# Fitting a minibinder to a Sphingomonas DUF2383 protein

A phenylalanine projects from a helix of the Sphingomonas DUF2383 domain-containing protein, amid a hydrophobic strip bordered by arginines. This strip was the site for a 74-residue minibinder. All structures and binding effects described here came from computation rather than measurement.

Target sequence: MDEEITLDFELVLETLRSNIDTYRAASECARRYRVYAFFRHEEMRRQKLLKLADAGALPVPLPFTRRVSLVFQRIATRMRLRGCEERQSIAEVRHADVMLGELINRVLDRCDDLPYVHSWLVGLKDVLDDAERQMDELEHLNRPMAQAMAA

Starting binder sequence: MSERERKRKLFFEILRRVLRESVAERSPGESIRDFQARAAKKFIKAMNAIGDLEDFTKEDEEEMADIFYEEVNK

In silico complex, binder last:
Amino acid sequence: MDEEITLDFELVLETLRSNIDTYRAASECARRYRVYAFFRHEEMRRQKLLKLADAGALPVPLPFTRRVSLVFQRIATRMRLRGCEERQSIAEVRHADVMLGELINRVLDRCDDLPYVHSWLVGLKDVLDDAERQMDELEHLNRPMAQAMAA
Amino acid sequence: MSERERKRKLFFEILRRVLRESVAERSPGESIRDFQARAAKKFIKAMNAIGDLEDFTKEDEEEMADIFYEEVNK
């Protein structure tokens, strides 16, 4: 495996760790049981996928500057989620999923000859696609009367 | 005290200084997203003079988070 692909996959794993953390933090802003349960379920099934990937852990860590930047981003996300409204928490996890999905698509283009990595990335992408459909449904039910009338 | 422990102590001293300076320079209306990006760049630049902290652990990340919250929320 090329060093470039190895670093990209490691970046996917670190981004997934941040994504999981975002879902956990968002669950503390949930007011409806269905939203809370969705966030917790997504956190747990993504953790399971991460554990599967960690079993084949790569030897080269991300460069120091990338790791520092990711830590700062993770902290800032937690701060935005402290005391936020449920609608905002859904927006935060949706944004986190978009960023992870864009990264996955970039790596998928370059791992055709790596069936383990490809299969795992497709599985994670399916999780993200399913979560987006569920969020669309939750957001439809979450719309207040005033917002629905303005749209 | 080991070389790593000394370097780790210096790492967190610089982190606190950079965060304090970044808070002091924060403009009204600067989002937390823009603040963290500016602070991270400043910290990385300061660390270039000293060198990377090898074996950056999960515990180190958690301490960074604690320091960040402490300095930003004063």
């Amino acid at each position: 495996m090329d060093e470039e692909i190895t670093l990209d996959f490691e970046l996917v794993l670190e981004t997934l760790r941040s994504n999981i953390d975002t879902y956990r933090a968002a669950s503390e802003c949930a007011r409806r049981y269905r939203v809370y349960a969705f966030f917790r379920h997504e956190e747990m099934r993504r953790q399971k996928l991460l554990k599967l990937a960690d079993a084949g852990a790569l030897p080269v860590p991300l460069p120091f500057t990338r790791r520092v930047s990711l830590v700062f981003q993770r902290i800032a996300t937690r701060m935005r989620l402290r005391g936020c409204e449920e609608r905002q928490s859904i927006a935060e996890v949706r944004h986190a999923d978009v960023m992870l999905g864009e990264l996955i698509n970039r790596v998928l283009d370059r791992c055709d000859d790596l069936p383990y990595v490809h299969s795992w990335l497709v599985g994670l992408k399916d999780v993200l696609d399913d979560a987006e459909r569920q969020m669309d449904e939750l957001e439809h039910l979450n719309r207040p009367m005033a917002q629905a009338m303005a749209a | 005290m080991s070389e790593r422990e000394r370097k780790r102590k210096l790492f967190f001293e610089i982190l606190r200084r950079v965060l304090r300076e970044s808070v002091a320079e924060r403009s009204p209306g600067e989002s937390i997203r823009d603040f963290q990006a500016r602070a991270a760049k400043k910290f990385i630049k300061a660390m270039n003079a000293i060198g990377d902290l090898e074996d950056f652990t999960k515990e180190d990340e958690e301490e960074m988070a604690d320091i960040f919250y402490e300095e930003v929320n004063k």

That phenylalanine, the target's Phe72, was initially surrounded by binder residues Leu15 from helix 1, Gln36, Ala39, Ala40 and Phe43 from helix 2, and Met64 and Phe68 from helix 3. The strip ran from the target's Phe64 to its Met79. Each new design was made by editing the best design so far and was compared with it.

## The hydrophobic centre and its rim

With F43L engineered into helix 2, the target was predicted to find the binder a looser partner. Phenylalanine had rested against the target's Val68 and Phe72, whereas leucine reached only Phe72. The smaller side chain probably covered this patch less completely.

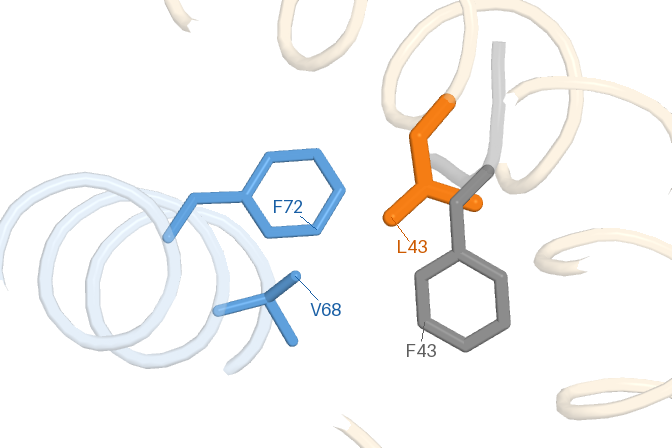
F43L beside target Val68 and Phe72, with the old side chain gray, the new one orange and target residues blue. Dashes in these pictures mark polar contacts in a single prediction; the text goes by what most predictions agree on, which may be fewer bonds.

With A39L in place, predicted binding fell. Leucine met the target's Phe72 just as alanine had, while nearby binder Ile44 lost touch with target Val68. Although contacts formed elsewhere, the added bulk in helix 2 may have disturbed the fit.

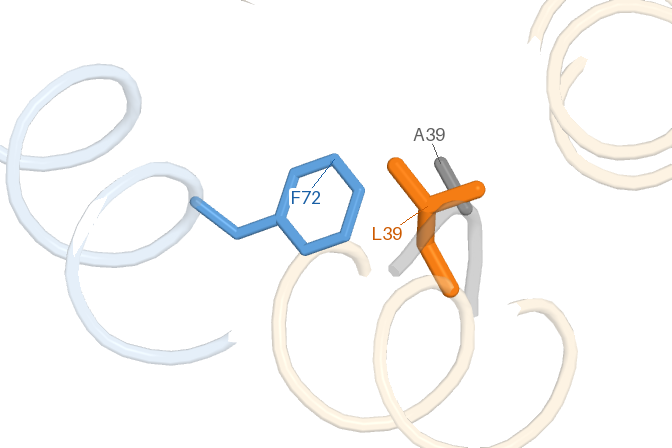
A39L beside target Phe72.

M64L, in helix 3, was expected to make the binder neither tighter nor looser. Both side chains lay against the target's Val71 and Phe72, suggesting that either hydrophobic shape served. Methionine was retained.

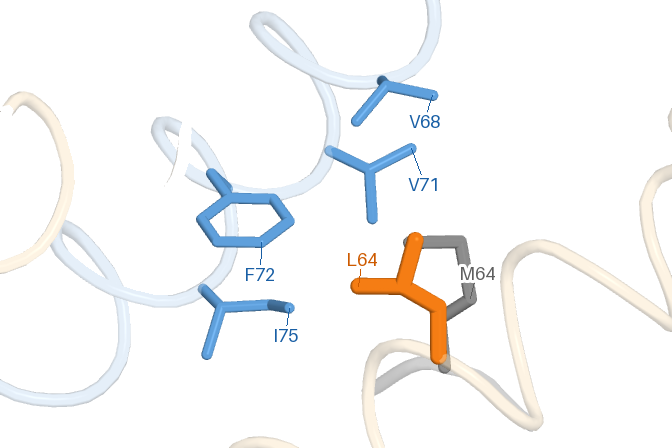
M64L among target Val68, Val71, Phe72 and Ile75.

Given Y69K, the binder became a tighter partner in the prediction. Tyrosine, on helix 3, had leaned on the target's Met79 and Arg82, while lysine only grazed Met79. Elsewhere, binder Phe11 reached target Val68, and binder Arg33 formed a salt bridge with target Glu92. The benefit may therefore have been indirect, although that bridge had also appeared with A39L. Y69K was carried forward.

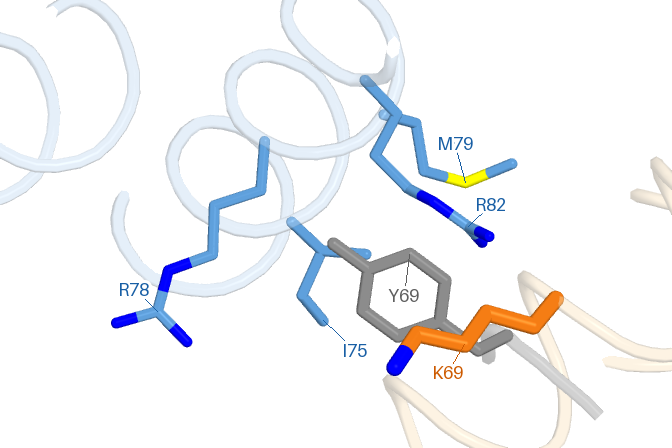
Y69K near target Ile75, Arg78, Met79 and Arg82.

With F43R added, modelled binding fell sharply, and the binder could not be placed reliably. Arginine would put a charge where the ring had covered the target's Val68 and Phe72, and burying an unpaired charge is costly.

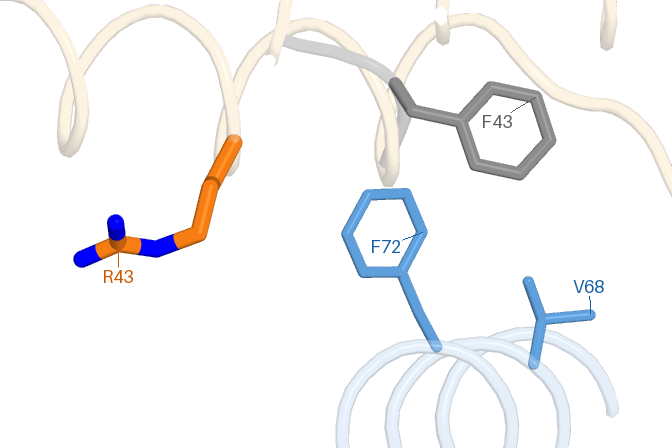
F43R laid onto the earlier design's pose, beside target Val68 and Phe72.

R33H, in helix 2, made the binder a looser one in the prediction. Arginine had paired with the target's Glu92 and lain against its Arg80 despite their like charges. Histidine, shorter and mostly neutral, held no lasting contact, so reach and charge probably both mattered.

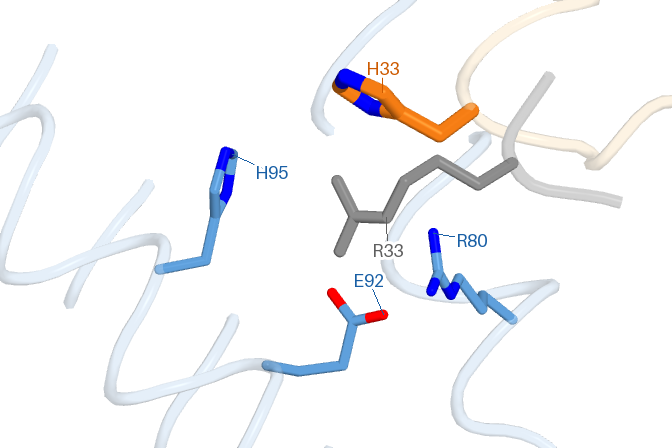
R33H near target Arg80, Glu92 and His95.

When L19V was built into helix 1, the target was expected to hold the binder more loosely. Leucine had only brushed the target's Phe72, and valine made no stable contact. So small a loss hardly explained the result, though shifts along binder helix 2 hinted at altered packing within the binder.

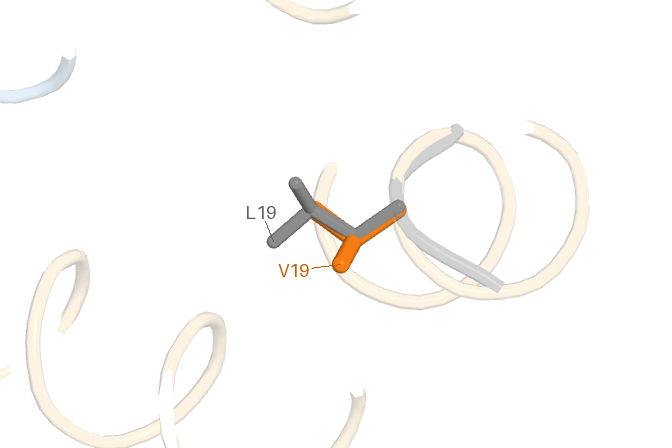
L19V, with the old binder laid onto the new pose and no target residue close enough to draw.

Under E61Y, predicted binding dropped steeply, and no dependable complex emerged. This helix 3 glutamate had touched the target's Val71 and, in the starting design, paired with its Arg74. A bulky neutral ring presumably suited this positively charged border poorly.

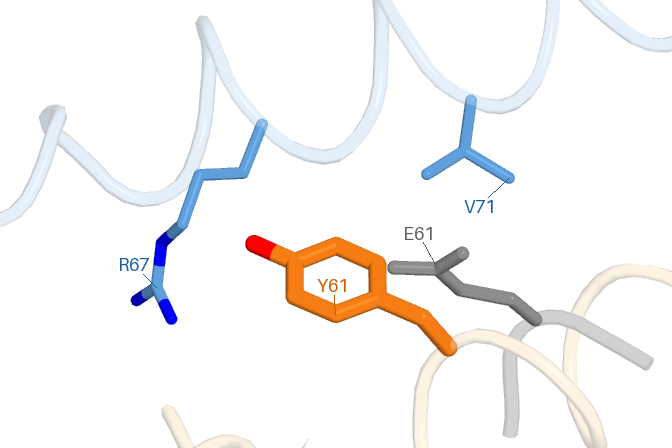
E61Y near target Arg67 and Val71.

Q36L was predicted to make a much looser binder. In the best design so far, this helix 2 glutamine hydrogen-bonded to the target's Arg80 and the backbone of its Ala76. Leucine still touched Ala76, but could form neither bond. Retaining bulk without the polar interactions may have been the problem.

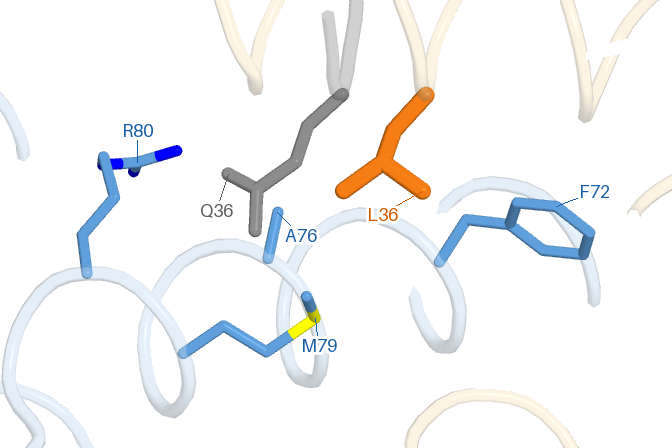
Q36L among target Phe72, Ala76, Met79 and Arg80.

## The loop beside the target's Phe64

With G51D+F56Y in its loop, the binder was modelled as a looser partner. Glycine had skimmed the target's Phe64, and aspartate made no persistent contact. At binder position 56, phenylalanine had covered target Phe64 and Val68, while tyrosine instead met Val71 and hydrogen-bonded to the backbone of Arg67. Lost hydrophobic cover or lost glycine flexibility could have been responsible, but the edits were not tested separately.

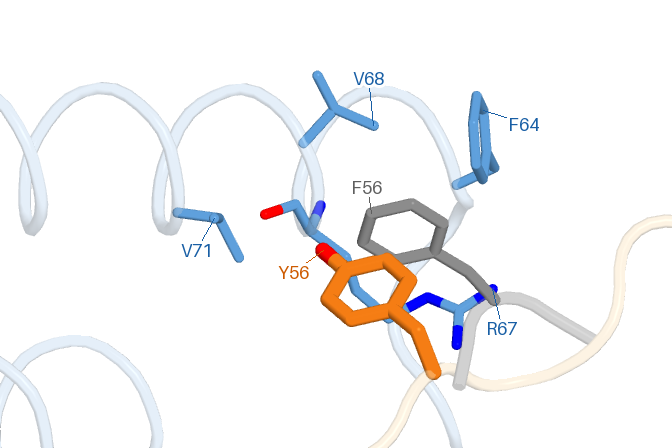
F56Y among target Phe64, Arg67, Val68 and Val71.

After L53V, computed binding fell a long way. Leucine had sat against the target's Phe64, whereas valine made no sustained contact. Valine branches close to the backbone and may also have strained the loop.

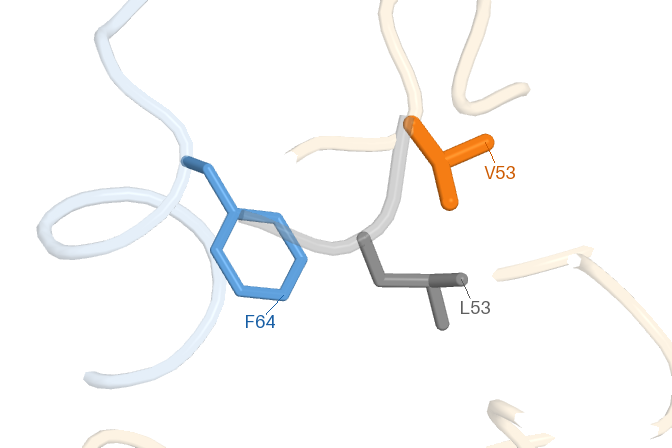
L53V beside target Phe64.

L53Q was expected to make the binder tighter. Glutamine touched the target's Phe64 only lightly, so leucine's close packing was apparently dispensable, and valine's difficulty more plausibly lay in its shape. Binder Gln36 also moved its hydrogen bonding to the backbone of target Gln73, and binder Ala39 met target Phe72. These shifts did not clearly explain the gain, but L53Q was kept alongside Y69K.

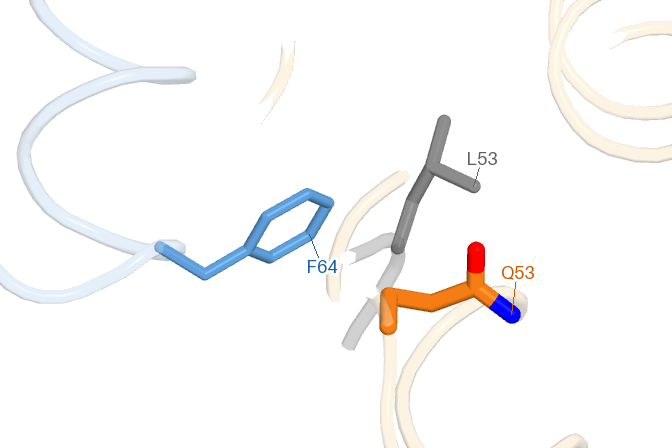
L53Q beside target Phe64.

## The helices around the target's Phe72

Once A40D was introduced, the target was predicted to find the binder a far looser partner, and the modelled arrangement became uncertain. Alanine's methyl group had sat against the target's Phe72. Aspartate would force a larger, charged group into that nonpolar space.

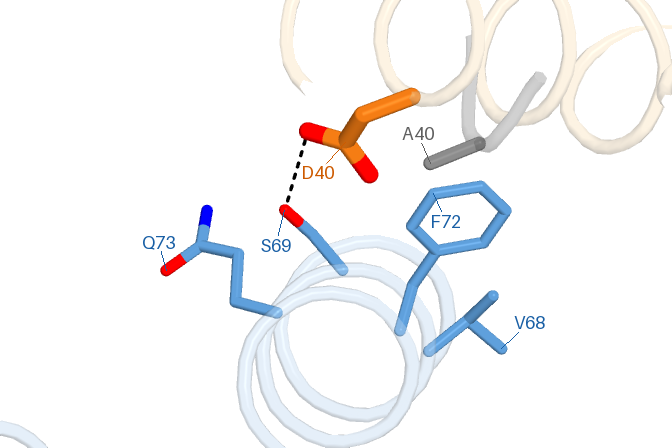
A40D among target Val68, Ser69, Phe72 and Gln73.

With I44V in helix 2, predicted binding stayed about level. Valine preserved the contacts with the target's Thr65 and Val68, so the extra carbon seemed to matter little, although binder Met64 lost touch with target Phe72. Isoleucine remained.

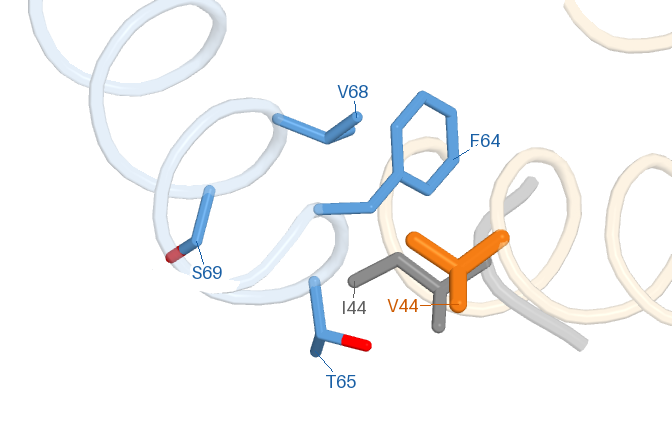
I44V among target Phe64, Thr65, Val68 and Ser69.

A40V+D55M made the binder much looser in the prediction. Valine touched the target's Val68 and Ser69 as well as Phe72, but binder Ala39 lost its contact with that ring, possibly through crowding. In the loop, methionine gave up aspartate's salt bridge with target Arg67 and merely grazed target Pro61. Either edit could have caused the decline.

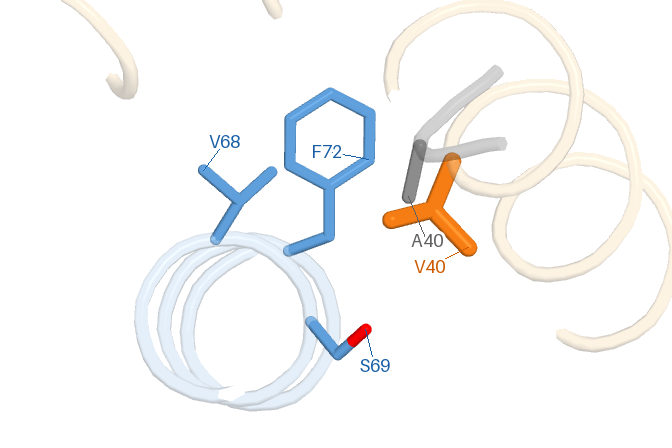
A40V beside target Val68, Ser69 and Phe72.

Carrying L15R+V72Y, the binder was expected to be a far looser partner, and its position on the target was unresolved. Binder Leu15 had contacted target Phe72, and binder Val72, on helix 3, had contacted target Met79. A charge at the centre or an oversized ring at the end might each have been disruptive.

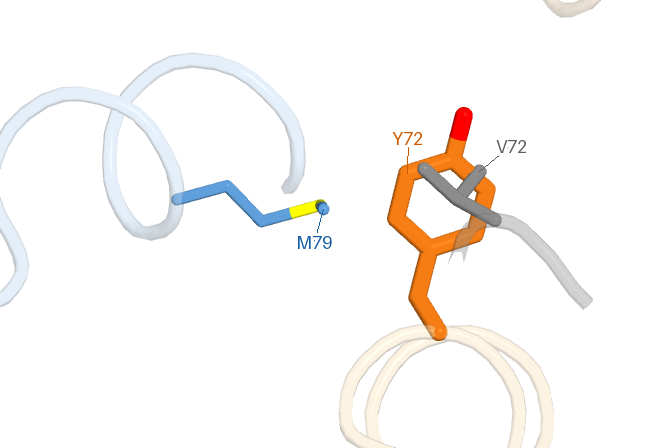
V72Y laid onto the earlier design's pose, beside target Met79.

With R33K+F43M in place, modelled binding fell. Lysine kept the positive charge but lost arginine's contacts with the target's Glu92 and His95, only brushing Arg80. Methionine still met target Val68 and Phe72, though without a rigid aromatic face. Both positions had been sensitive before, and their contributions here could not be separated.

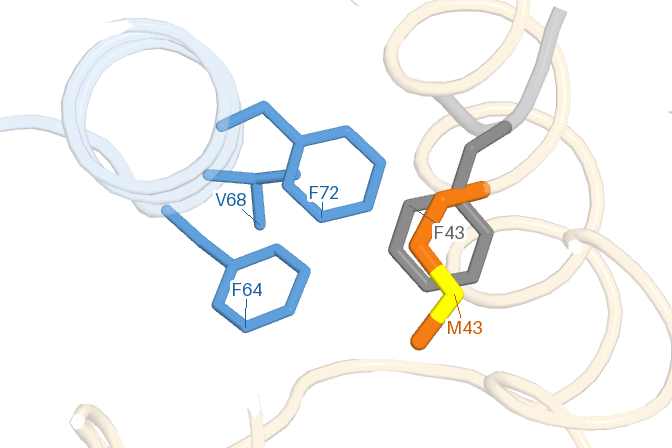
F43M near target Phe64, Val68 and Phe72.

Q36A+A65Y was predicted to make a tighter binder than the best design so far. Alanine traded glutamine's contacts with the target's Gln73 and Ala76 for one with Phe72. On helix 3, tyrosine kept alanine's contact with target Ile75 and extended to Arg78, which also gained a salt bridge with binder Glu62. Meanwhile, the backbone of binder Arg33 hydrogen-bonded to target Gln73. Glutamine's own hydrogen bonds were thus not indispensable, and alanine may have fitted where leucine was awkward. Neither edit could be credited alone, and both were kept.

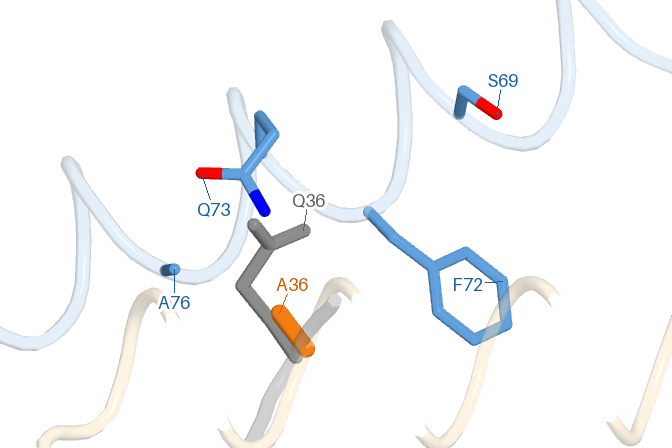
Q36A among target Ser69, Phe72, Gln73 and Ala76.

## The assembled interface

The best design overall combined Q36A+L53Q+A65Y+Y69K. It was predicted to bind far more tightly than the starting design, with a confidently modelled interface.

Final binder sequence: MSERERKRKLFFEILRRVLRESVAERSPGESIRDFAARAAKKFIKAMNAIGDQEDFTKEDEEEMYDIFKEEVNK

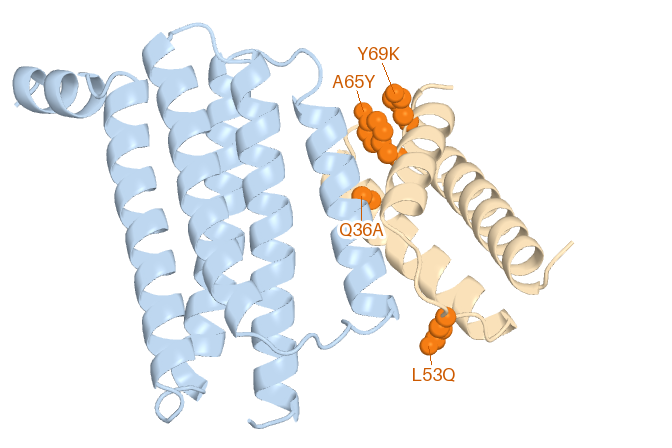
The final complex, with the target pale blue, the binder pale orange and side chains that differ from the start as orange spheres.

## What the target wants

The predictions favored a close hydrophobic fit around the target's Phe72, with small alanines at binder positions 39 and 40 and an aromatic ring at 43. Binder Leu15, Phe56, Phe68 and Val72 helped cover the strip, though none was tested alone. Binder positions 44 and 64 tolerated conservative hydrophobic edits.

Around the rim, the predictions favored binder Arg33 facing target Glu92, and acidic Glu61, and possibly Asp55, facing the target's arginines. They also preferred Leu19 to valine, polar Gln53 and Lys69 at the edges, and Ala36 together with Tyr65 in the binder.

They disfavored charges at binder positions 40 and 43, leucine at 36 or 39, valine at 53 and tyrosine at 61. Designs that kept the centre snug and nonpolar, with complementary charges around it, generally fared best in the models.